# Recognition of a BLUF domain protein by a minibinder

The target is a BLUF domain-containing protein from an unclassified Sphingomonas. The site comprises a β-strand, the helices flanking it and the loop at the end of the chain. A 73-residue minibinder pairs its fourth strand with the target strand and lays its helix alongside.

Target sequence: MPIHLIVYASRSLIPPAYAALEISDIVTKSVERNGRLGISGALLYTEDQRFAQALEGDVGSVNDVMASIRRDARHTQIVMLYDGPMQGRYFPDWSLAYQGNAPAIDQAIRSAEYEVALPSTRALSELLGMMVRLVRQP

Starting binder: MKRRRRKLAKNEYRFTSDSGIDIYAERVDSKNNGKPNAVILLARQPPNASEEVQELYLEMIQEAFRTMRRLKQ

Modelled complex:
């Protein structure tokens, strides 16, 4: 089965005081759906009010979930960083939802957004690599 | 009236340090026996943390994730 990957970044509209509750709500509601649909990935939420998310799975399922994400009022200014086929999964066994304030993660998201207007994919690869490293241990 | 401390459930993890790192993790399993299961990380370090504290912060995020993966339900 071919794997489709979407990676996007966006700006959070969630008031910071409610962020932990809202992230928990997002994950709790999506675990059943994504498990049923075979969707895996990582969700990053940062102190500077940014989301970045990787979603992988069957192309129909990933597109349906992305449509829901586009309608979600808790964020805006969605930038598609990648939308296309992949040879395999980055997150085959586990998904991650991260809420935190690591500056390296903030910078990786900003760099990937900036690079979307350029011919380079180096920043996207670094962002994906950071997401994978958070879930994998050597 | 005294506030009660909440005890961690078996699917939860908490790490705190004197330097101000605070990491909470929760494992959420799919009810359909499907994959992938999920780990939620809520992780903070003090603003303007030293490089040493920032390195520990990232290491402990990874440790929290590993701990959650190894749980049995």
């Amino acid at each position: 089965m071919p794997i489709h990957l979407i990676v996007y970044a966006s700006r959070s509209l969630i008031p910071p005081a409610y962020a932990a509750l809202e992230i928990s709500d997002i994950v709790t509601k999506s675990v059943e759906r994504n498990g049923r649909l075979g969707i895996s990935g990582a969700l990053l939420y940062t102190e500077d009010q940014r989301f970045a998310q990787a979603l992988e799975g069957d192309v129909g399922s990933v597109n349906d979930v992305m449509a829901s994400i586009r309608r979600d009022a808790r964020h805006t200014q969605i930038v598609m960083l990648y939308d296309g086929p992949m040879q395999g999964r980055y997150f085959p066994d586990w998904s991650l939802a991260y809420q935190g304030n690591a500056p390296a993660i903030d910078q990786a998201i900003r760099s990937a957004e900036y690079e979307v207007a350029l011919p380079s994919t180096r920043a996207l690869s670094e962002l994906l690599g950071m997401m994978v490293r958070l879930v994998r241990q050597p | 009236m005294k506030r009660r401390r909440r005890k961690l459930a078996k699917n939860e993890y908490r790490f705190t340090s004197d330097s101000g790192i605070d990491i909470y993790a929760e494992r959420v399993d799919s009810k359909n026996n499907g994959k992938p299961n999920a780990v939620i990380l809520l992780a903070r370090q003090p603003p303007n943390a030293s490089e040493e504290v920032q390195e520990l912060y990232l290491e402990m995020i990874q440790e929290a994730f590993r701990t959650m993966r190894r749980l049995k339900q």

All structures and changes in binding described here are predictions, not measurements. Each variant is built on the best design so far, the incumbent, and compared with it. Edited residues always belong to the binder, and their contact partners to the target.

## 1. Leu42 to Phe

Leu42, on the pairing strand, rests against target Ala20 and Gln99. Relative to the starting design, Phe is predicted to benefit binding, and this variant becomes the incumbent. The ring keeps both partners and may cover them more fully, although contacts from binder Pro36 to target Ile39 and binder Gln54 to target Pro103 fade.

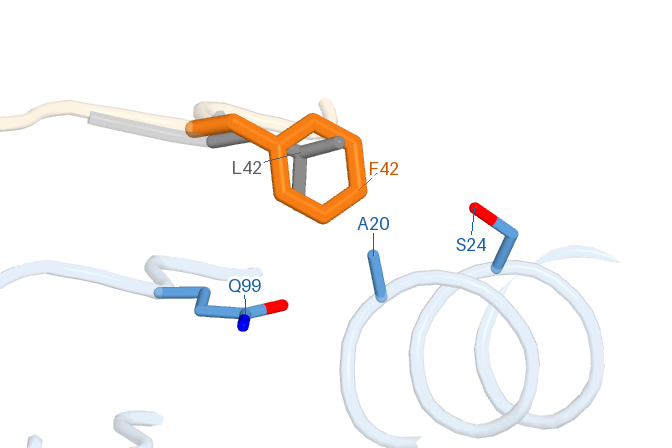
Leu42 to Phe, with the old side chain gray, the new one orange, and target Ala20, Ser24 and Gln99 blue. The close-ups each come from a single predicted structure, whose polar contacts are dashed; the text follows the consensus of the predictions, so the two can differ.

## 2. Ile40 to Val and Arg70 to Lys

Ile40, on the same strand, touches target Val27, while Arg70 in the helix has no steady partner. Should these edits be adopted, the target is expected to be held more weakly, so the incumbent stays. Val40 touches target Val27 and Ala97, and Lys70 remains unengaged. The smaller valine may fill the space less well, but either edit could contribute.

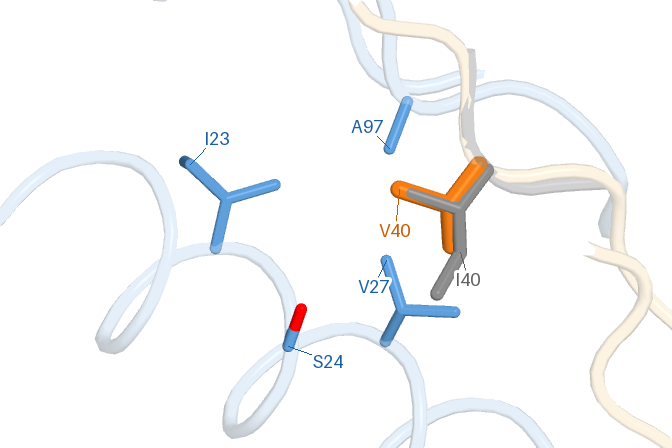
Ile40 to Val beside target Ile23, Ser24, Val27 and Ala97.

## 3. Arg66 to Asn

Arg66, in the helix, lies against target Gln137. When Asn is modelled here, the complex is greatly destabilized, and the edit is dropped. No reliable binding arrangement emerges. In this setting, the shorter side chain may reach the target's terminal loop less easily.

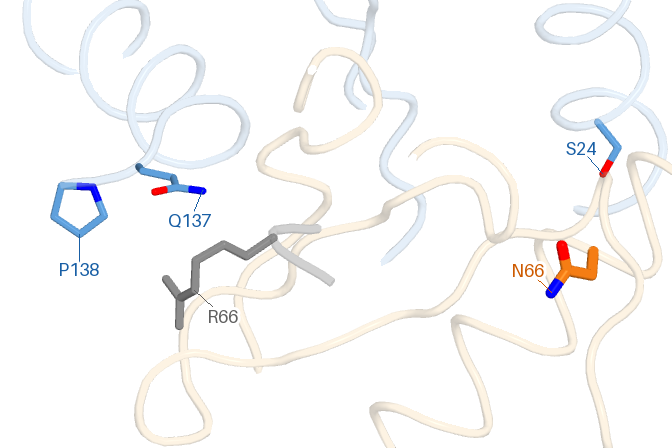
Arg66 to Asn, overlaid on the earlier pose, with target Ser24, Gln137 and Pro138.

## 4. Gly34 to Leu, Asn37 to His and Arg66 to Asn

Gly34 is a loop residue without a steady partner. Asn37 touches target Trp94 and pairs its backbone with Ser95, while Arg66 meets Gln137. The prediction is that these edits severely impair binding, and none is kept. The binder cannot be placed with confidence. Asn66 alone has a similar effect, so little can be learned about the other two edits.

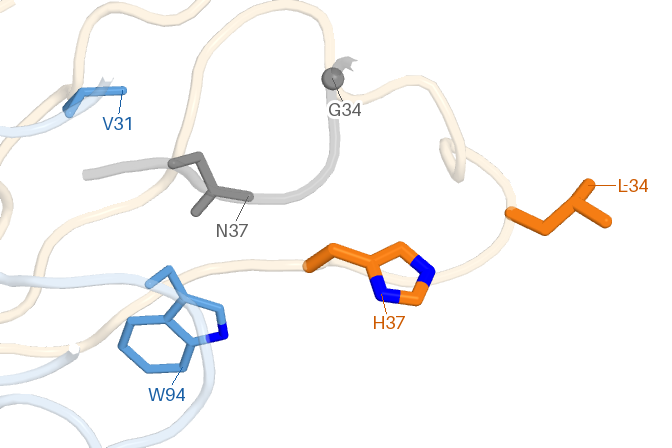
Asn37 to His and Gly34 to Leu, overlaid on the earlier pose, with target Val31 and Trp94.

## 5. Gln54 to Leu

Gln54, early in the helix, only grazes target Pro103. Relative to the incumbent, Leu is predicted to be highly detrimental to binding and is set aside. The model yields no dependable complex. Leucine might seem a natural partner for a proline ring, and the faint original contact does not explain so large a loss.

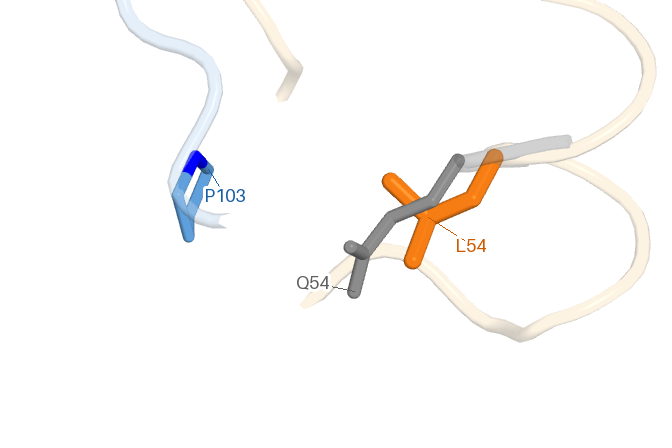
Gln54 to Leu beside target Pro103.

## 6. Gln62 to Glu

Gln62, midway along the helix, brushes target Arg133 and Leu134. Should Glu be adopted, a weaker hold on the target is predicted, so Gln stays. Glu62 retains only a light touch on Leu134 and forms no salt bridge with Arg133. It may pay the cost of bringing a charge to the interface without gaining a partner.

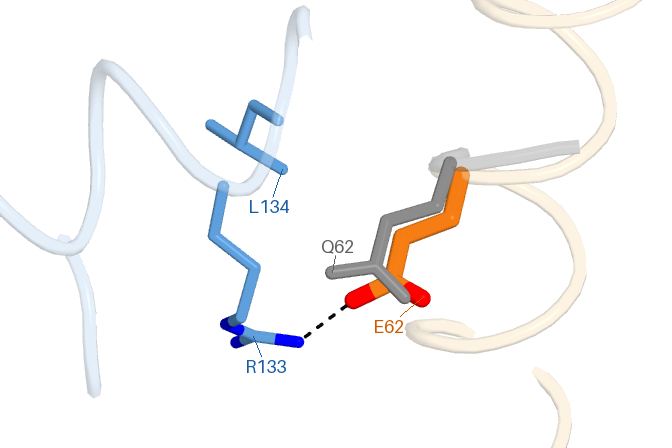
Gln62 to Glu beside target Arg133 and Leu134.

## 7. Phe42 to Met, Gln45 to Val and Gln62 to Trp

Phe42 covers target Ala20 and Gln99, the loop residue Gln45 hydrogen-bonds through its backbone to Asn101, and Gln62 skims Arg133 and Leu134. When these edits are modelled, the complex is strongly destabilized, and the incumbent stands. No trustworthy pose remains. The bulky tryptophan may crowd the target helix, but its effect cannot be separated from the others.

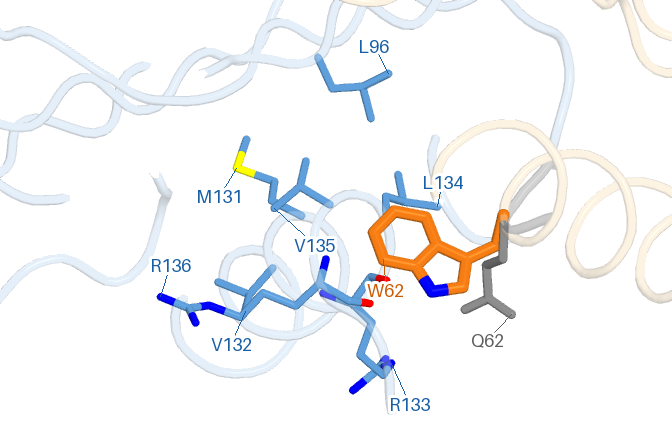
Gln62 to Trp, overlaid on the earlier pose, with target Leu96 and Met131 through Arg136.

## 8. Gln45 to Ile and Arg66 to Tyr

The backbone of Gln45 bonds to target Asn101, and Arg66 leans on Gln137. By prediction, this pair greatly impairs binding, and it is discarded. The binder's placement becomes uncertain. A β-branched isoleucine could strain the loop, or a rigid ring could fit poorly where arginine can bend.

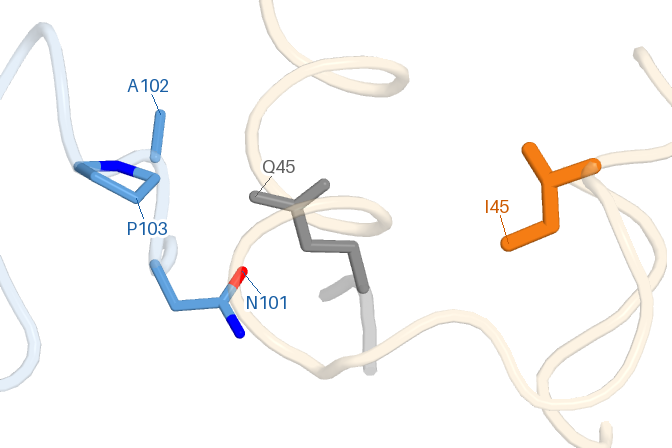
Gln45 to Ile, overlaid on the earlier pose, with target Asn101, Ala102 and Pro103.

## 9. Val28 to Met, Asn37 to Val and Arg66 to Ile

Val28, on the third strand, touches target Val31. Asn37 engages target Trp94 and Ser95, and Arg66 meets Gln137. The combination is computed to be very detrimental to binding and is not carried forward. With three separate patches altered and no credible complex to inspect, the loss cannot be assigned to one edit.

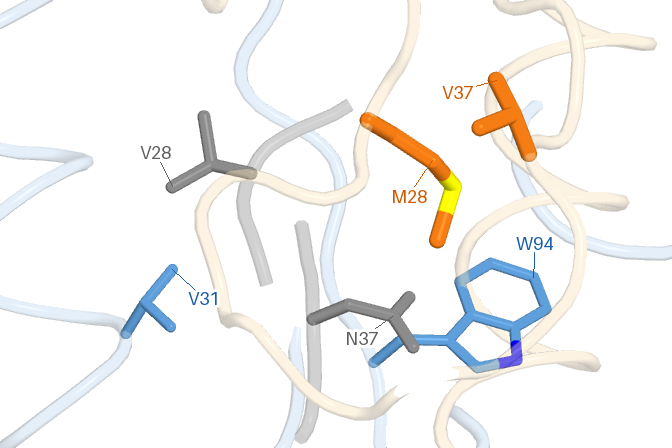
Asn37 to Val and Val28 to Met, overlaid on the earlier pose, with target Val31 and Trp94.

## 10. Ile40 to Val

Ile40, which sits against target Val27, is now shortened on its own. Should this edit be adopted, the target is expected to be held far more weakly, so Ile remains. No convincing pose is found. The result suggests that isoleucine's extra carbon matters for packing, although the contacts do not explain why the loss is milder alongside Lys70 in variant 2.

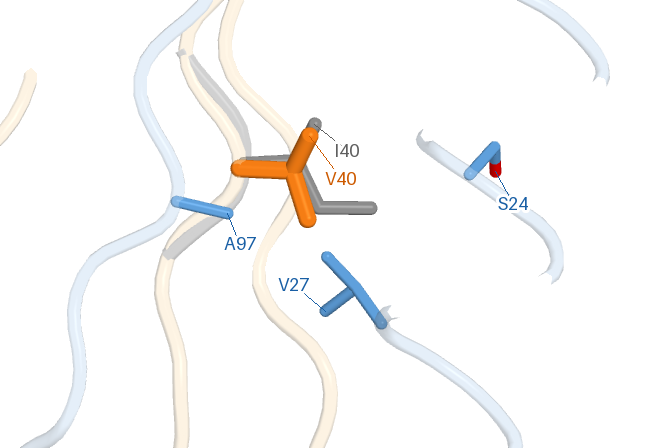
Ile40 to Val beside target Ser24, Val27 and Ala97.

## 11. Phe42 to Ser and Ala43 to Leu

Phe42 lies over target Ala20 and Gln99, and Ala43 pairs its backbone with Gln99. When both edits are modelled, the complex is destabilized, and neither is kept.

Leu43 adds contact with target Tyr98 and a backbone bond to Asn101, but Ser42 scarcely reaches Gln99. Binder Gln45 and Tyr57 each lose a hydrogen bond to Asn101, and binder Val28 moves from target Val31 to Val27 and Thr28. The lost ring and bonds plausibly outweigh the gains.

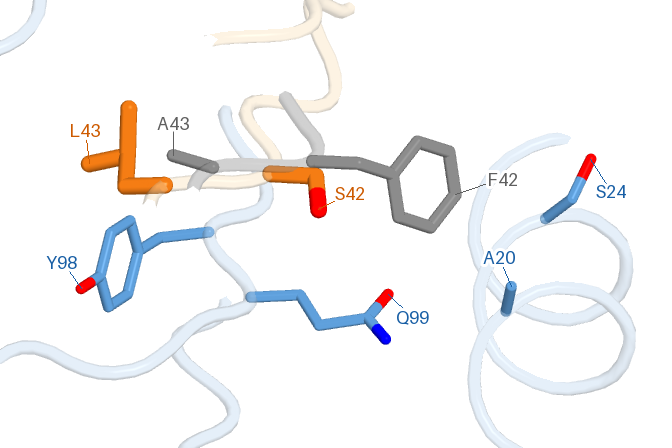
Ala43 to Leu and Phe42 to Ser with target Ala20, Ser24, Tyr98 and Gln99.

## 12. Asp29 to Leu, Asn37 to His and Ala38 to Tyr

Asp29, in a loop, lightly touches target Val31 and Glu32. On the pairing strand, Asn37 engages target Trp94 and Ser95, while Ala38 contacts only Ser95. Together the edits are predicted to improve binding greatly, and all three enter the incumbent.

Leu29 settles against target Trp94, and His37 preserves the contacts of the asparagine. Tyr38 spans target Val27, Ser30, Val31, Ser95 and Leu96 and hydrogen-bonds to Asn34. Elsewhere, binder Ile61 and Gln62 close on target Leu134 and binder Gln45 gains a bond to the Asn101 backbone, while binder Pro36 leaves target Gly35. The gain may come from filling the space between the target's helix and strand and from covering Trp94, but this variant does not separate the contributions.

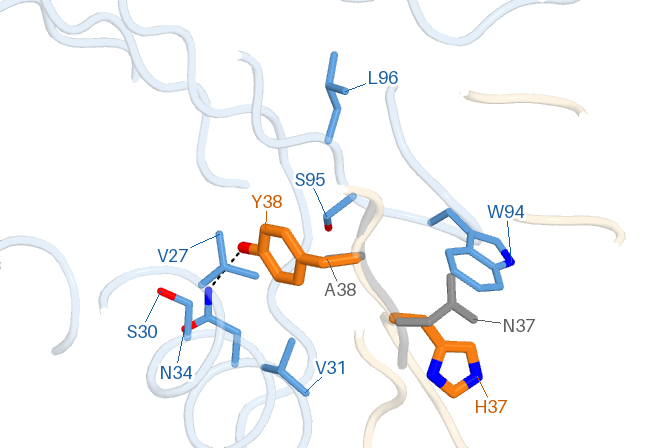
Ala38 to Tyr and Asn37 to His with target Val27, Ser30, Val31, Asn34, Trp94, Ser95 and Leu96.

## 13. Arg66 to Asn

In the new incumbent, Arg66 still rests on target Gln137. Relative to this design, Asn is predicted to be strongly detrimental to binding and is left out. Again there is no reliable pose, suggesting that the added contacts around the strand are not enough to offset this edit.

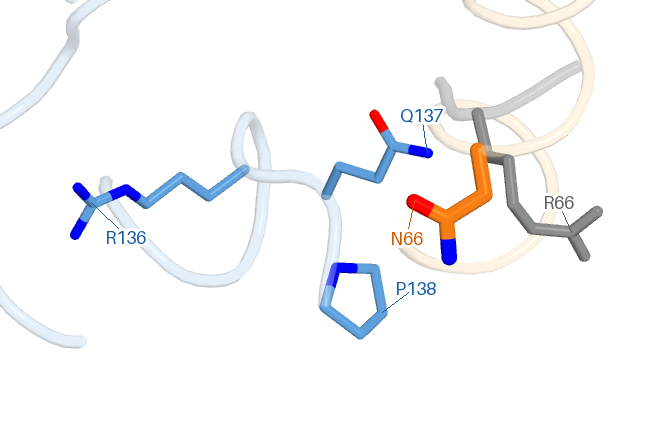
Arg66 to Asn beside target Arg136, Gln137 and Pro138.

## 14. Pro36 to Asn, Tyr57 to Gly and Arg69 to Ile

The loop residue Pro36 touches target Ile39 and Ser40. In the helix, Tyr57 hydrogen-bonds to target Tyr98 and Asn101 and lies against Ala102, while Arg69 rests on Trp94. Should these edits be adopted, a much weaker hold is predicted, so the incumbent stays.

Ile69 keeps the Trp94 contact, but Asn36 makes only glancing contacts and Gly57 has no steady partner. The binder shifts, taking its Val28 off target Val31 and its Tyr38 off Val27 and Ser30. Losing the bonds of Tyr57 is a plausible cause, as is greater flexibility from adding glycine and removing proline.

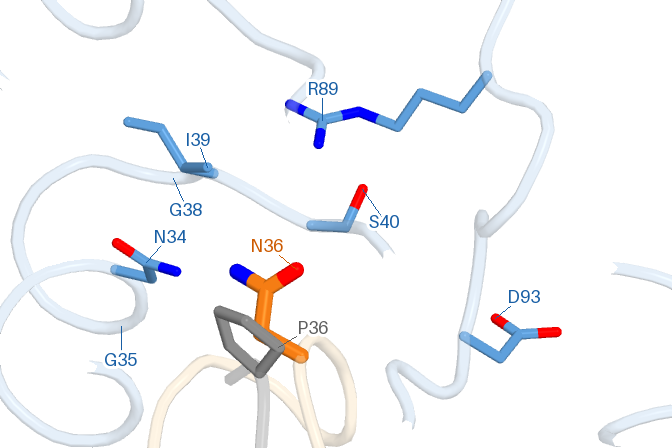
Pro36 to Asn with target Asn34, Gly35, Gly38, Ile39, Ser40, Arg89 and Asp93.

## 15. His37 to Val

His37 lies against target Trp94 and pairs its backbone with Ser95. When Val is modelled, the complex is severely destabilized, and His is retained. The binder has no well-defined position. Valine generally suits strands, so the loss hints that a flat, polar group, as in His or Asn, fits better beside the indole.

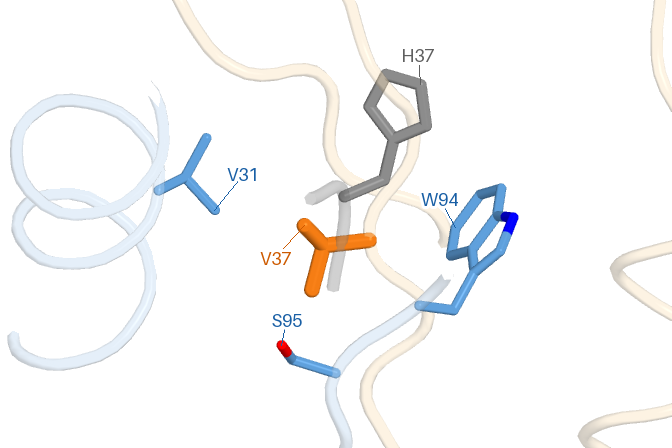
His37 to Val, overlaid on the earlier pose, with target Val31, Trp94 and Ser95.

## 16. Tyr38 to Ala

Tyr38 bridges the target helix around Val31 and the strand at Ser95 and Leu96, with a hydrogen bond to Asn34. Restoring Ala is predicted to impair binding sharply, so Tyr stays. No dependable complex results. This single reversal supports a major role for the tyrosine, since Leu29 and His37 do not sustain the gain of variant 12 without it.

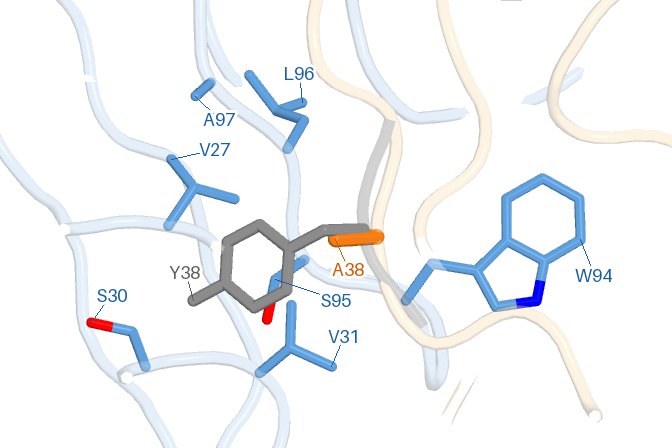
Tyr38 to Ala with target Val27, Ser30, Val31 and Trp94 through Ala97.

## 17. Gln45 to Leu

Gln45 bonds to target Asn101 through both its backbone and its side chain. Relative to the incumbent, Leu is predicted to be roughly neutral for binding, and it is not taken up. The backbone bond survives, the side-chain bond disappears, and binder Tyr57 gains packing against target Tyr98. The side-chain amide therefore seems dispensable.

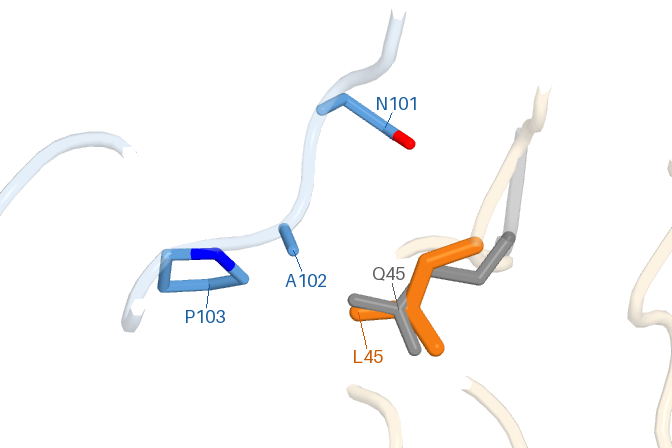
Gln45 to Leu beside target Asn101, Ala102 and Pro103.

## 18. Ile61 to Leu and Arg66 to Asn

In the helix, Ile61 contacts target Tyr98 and Leu134, and Arg66 contacts Gln137. Should this pair be adopted, the target is expected to be held more tightly, and both edits join the incumbent.

Leu61 keeps the same partners. Asn66 still touches Gln137 and adds a hydrogen bond to the backbone of target Arg136. Binder Gln62 now reaches target Pro138, while binder Gln45 loses its bond to the Asn101 backbone. Asn66 alone fares badly on the same incumbent in variant 13, so its effect depends on position 61. Leucine may seat the helix so that the short amide can reach the terminal loop, although Leu61 is not tested alone.

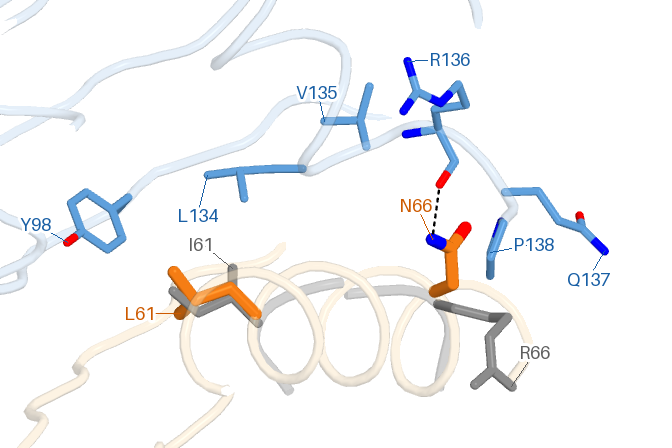
Arg66 to Asn and Ile61 to Leu with target Tyr98 and Leu134 through Pro138.

## 19. Gln45 to Leu and Arg69 to Lys

Gln45 holds its backbone bond to target Asn101, and Arg69 lies on Trp94. When the pair is modelled, the complex is greatly destabilized, and the incumbent is unchanged. The binder cannot be positioned reliably. Because Leu45 is about neutral in variant 17, suspicion falls on Lys69, which keeps the charge but lacks arginine's flat guanidinium group. The incumbent has changed since that comparison, so this inference is tentative.

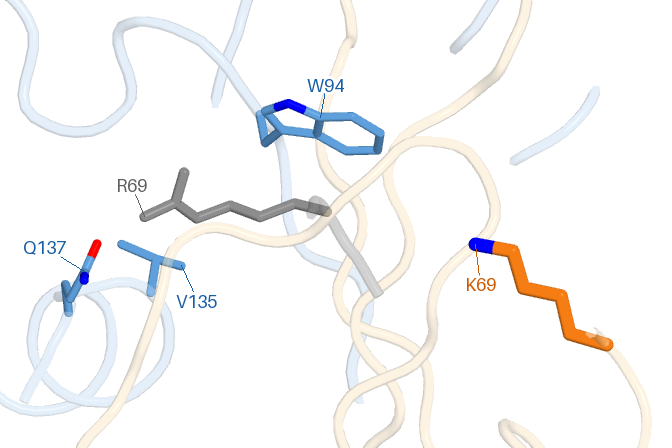
Arg69 to Lys, overlaid on the earlier pose, with target Trp94, Val135 and Gln137.

## The final design

The best design is variant 18, predicted to bind far better than the start and modelled with a confident interface. It carries Asp29 to Leu, Asn37 to His, Ala38 to Tyr, Leu42 to Phe, Ile61 to Leu and Arg66 to Asn.

Final binder: MKRRRRKLAKNEYRFTSDSGIDIYAERVLSKNNGKPHYVILFARQPPNASEEVQELYLEMLQEAFNTMRRLKQ

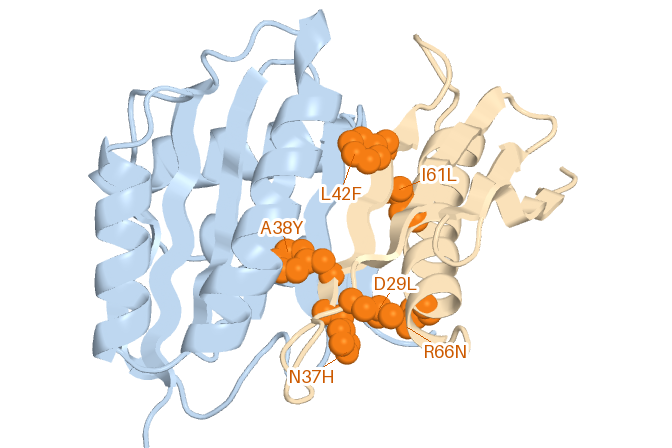
The whole final complex, with the target pale blue, the binder pale orange and side chains that differ from the start as orange spheres.

## What this target wants from a binder

The predictions favor a strand whose backbone, at binder positions 37, 39, 41 and 43, pairs with target Ser95, Ala97 and Gln99. The intervening positions do best with substantial side chains: Tyr38 bridging the target's helix and strand, Ile40 against Val27, and Phe42 over Ala20, Ile23 and Gln99. Target Trp94 is a second focus, surrounded by binder Arg27, Leu29, His37, Val39, Phe65 and Arg69, all offering flat or nonpolar surfaces.

Along the binder helix, the favored arrangement has Tyr57 hydrogen-bonding to target Tyr98 and Asn101, Leu61 against Tyr98 and Leu134, and the amides of Gln62 and Asn66 bonding to the backbone near the target's end.

The predictions disfavor shrinking binder positions 38 or 40, Val at 37, Leu at 54 and Glu at 62. Less certainly, because the edits come in groups, they disfavor replacing Phe42, Tyr57 or Arg69. Position 45 appears to work mainly through its backbone. Asn66 is favored only in the company of Leu61, so an edit that does poorly alone can still belong in a better design.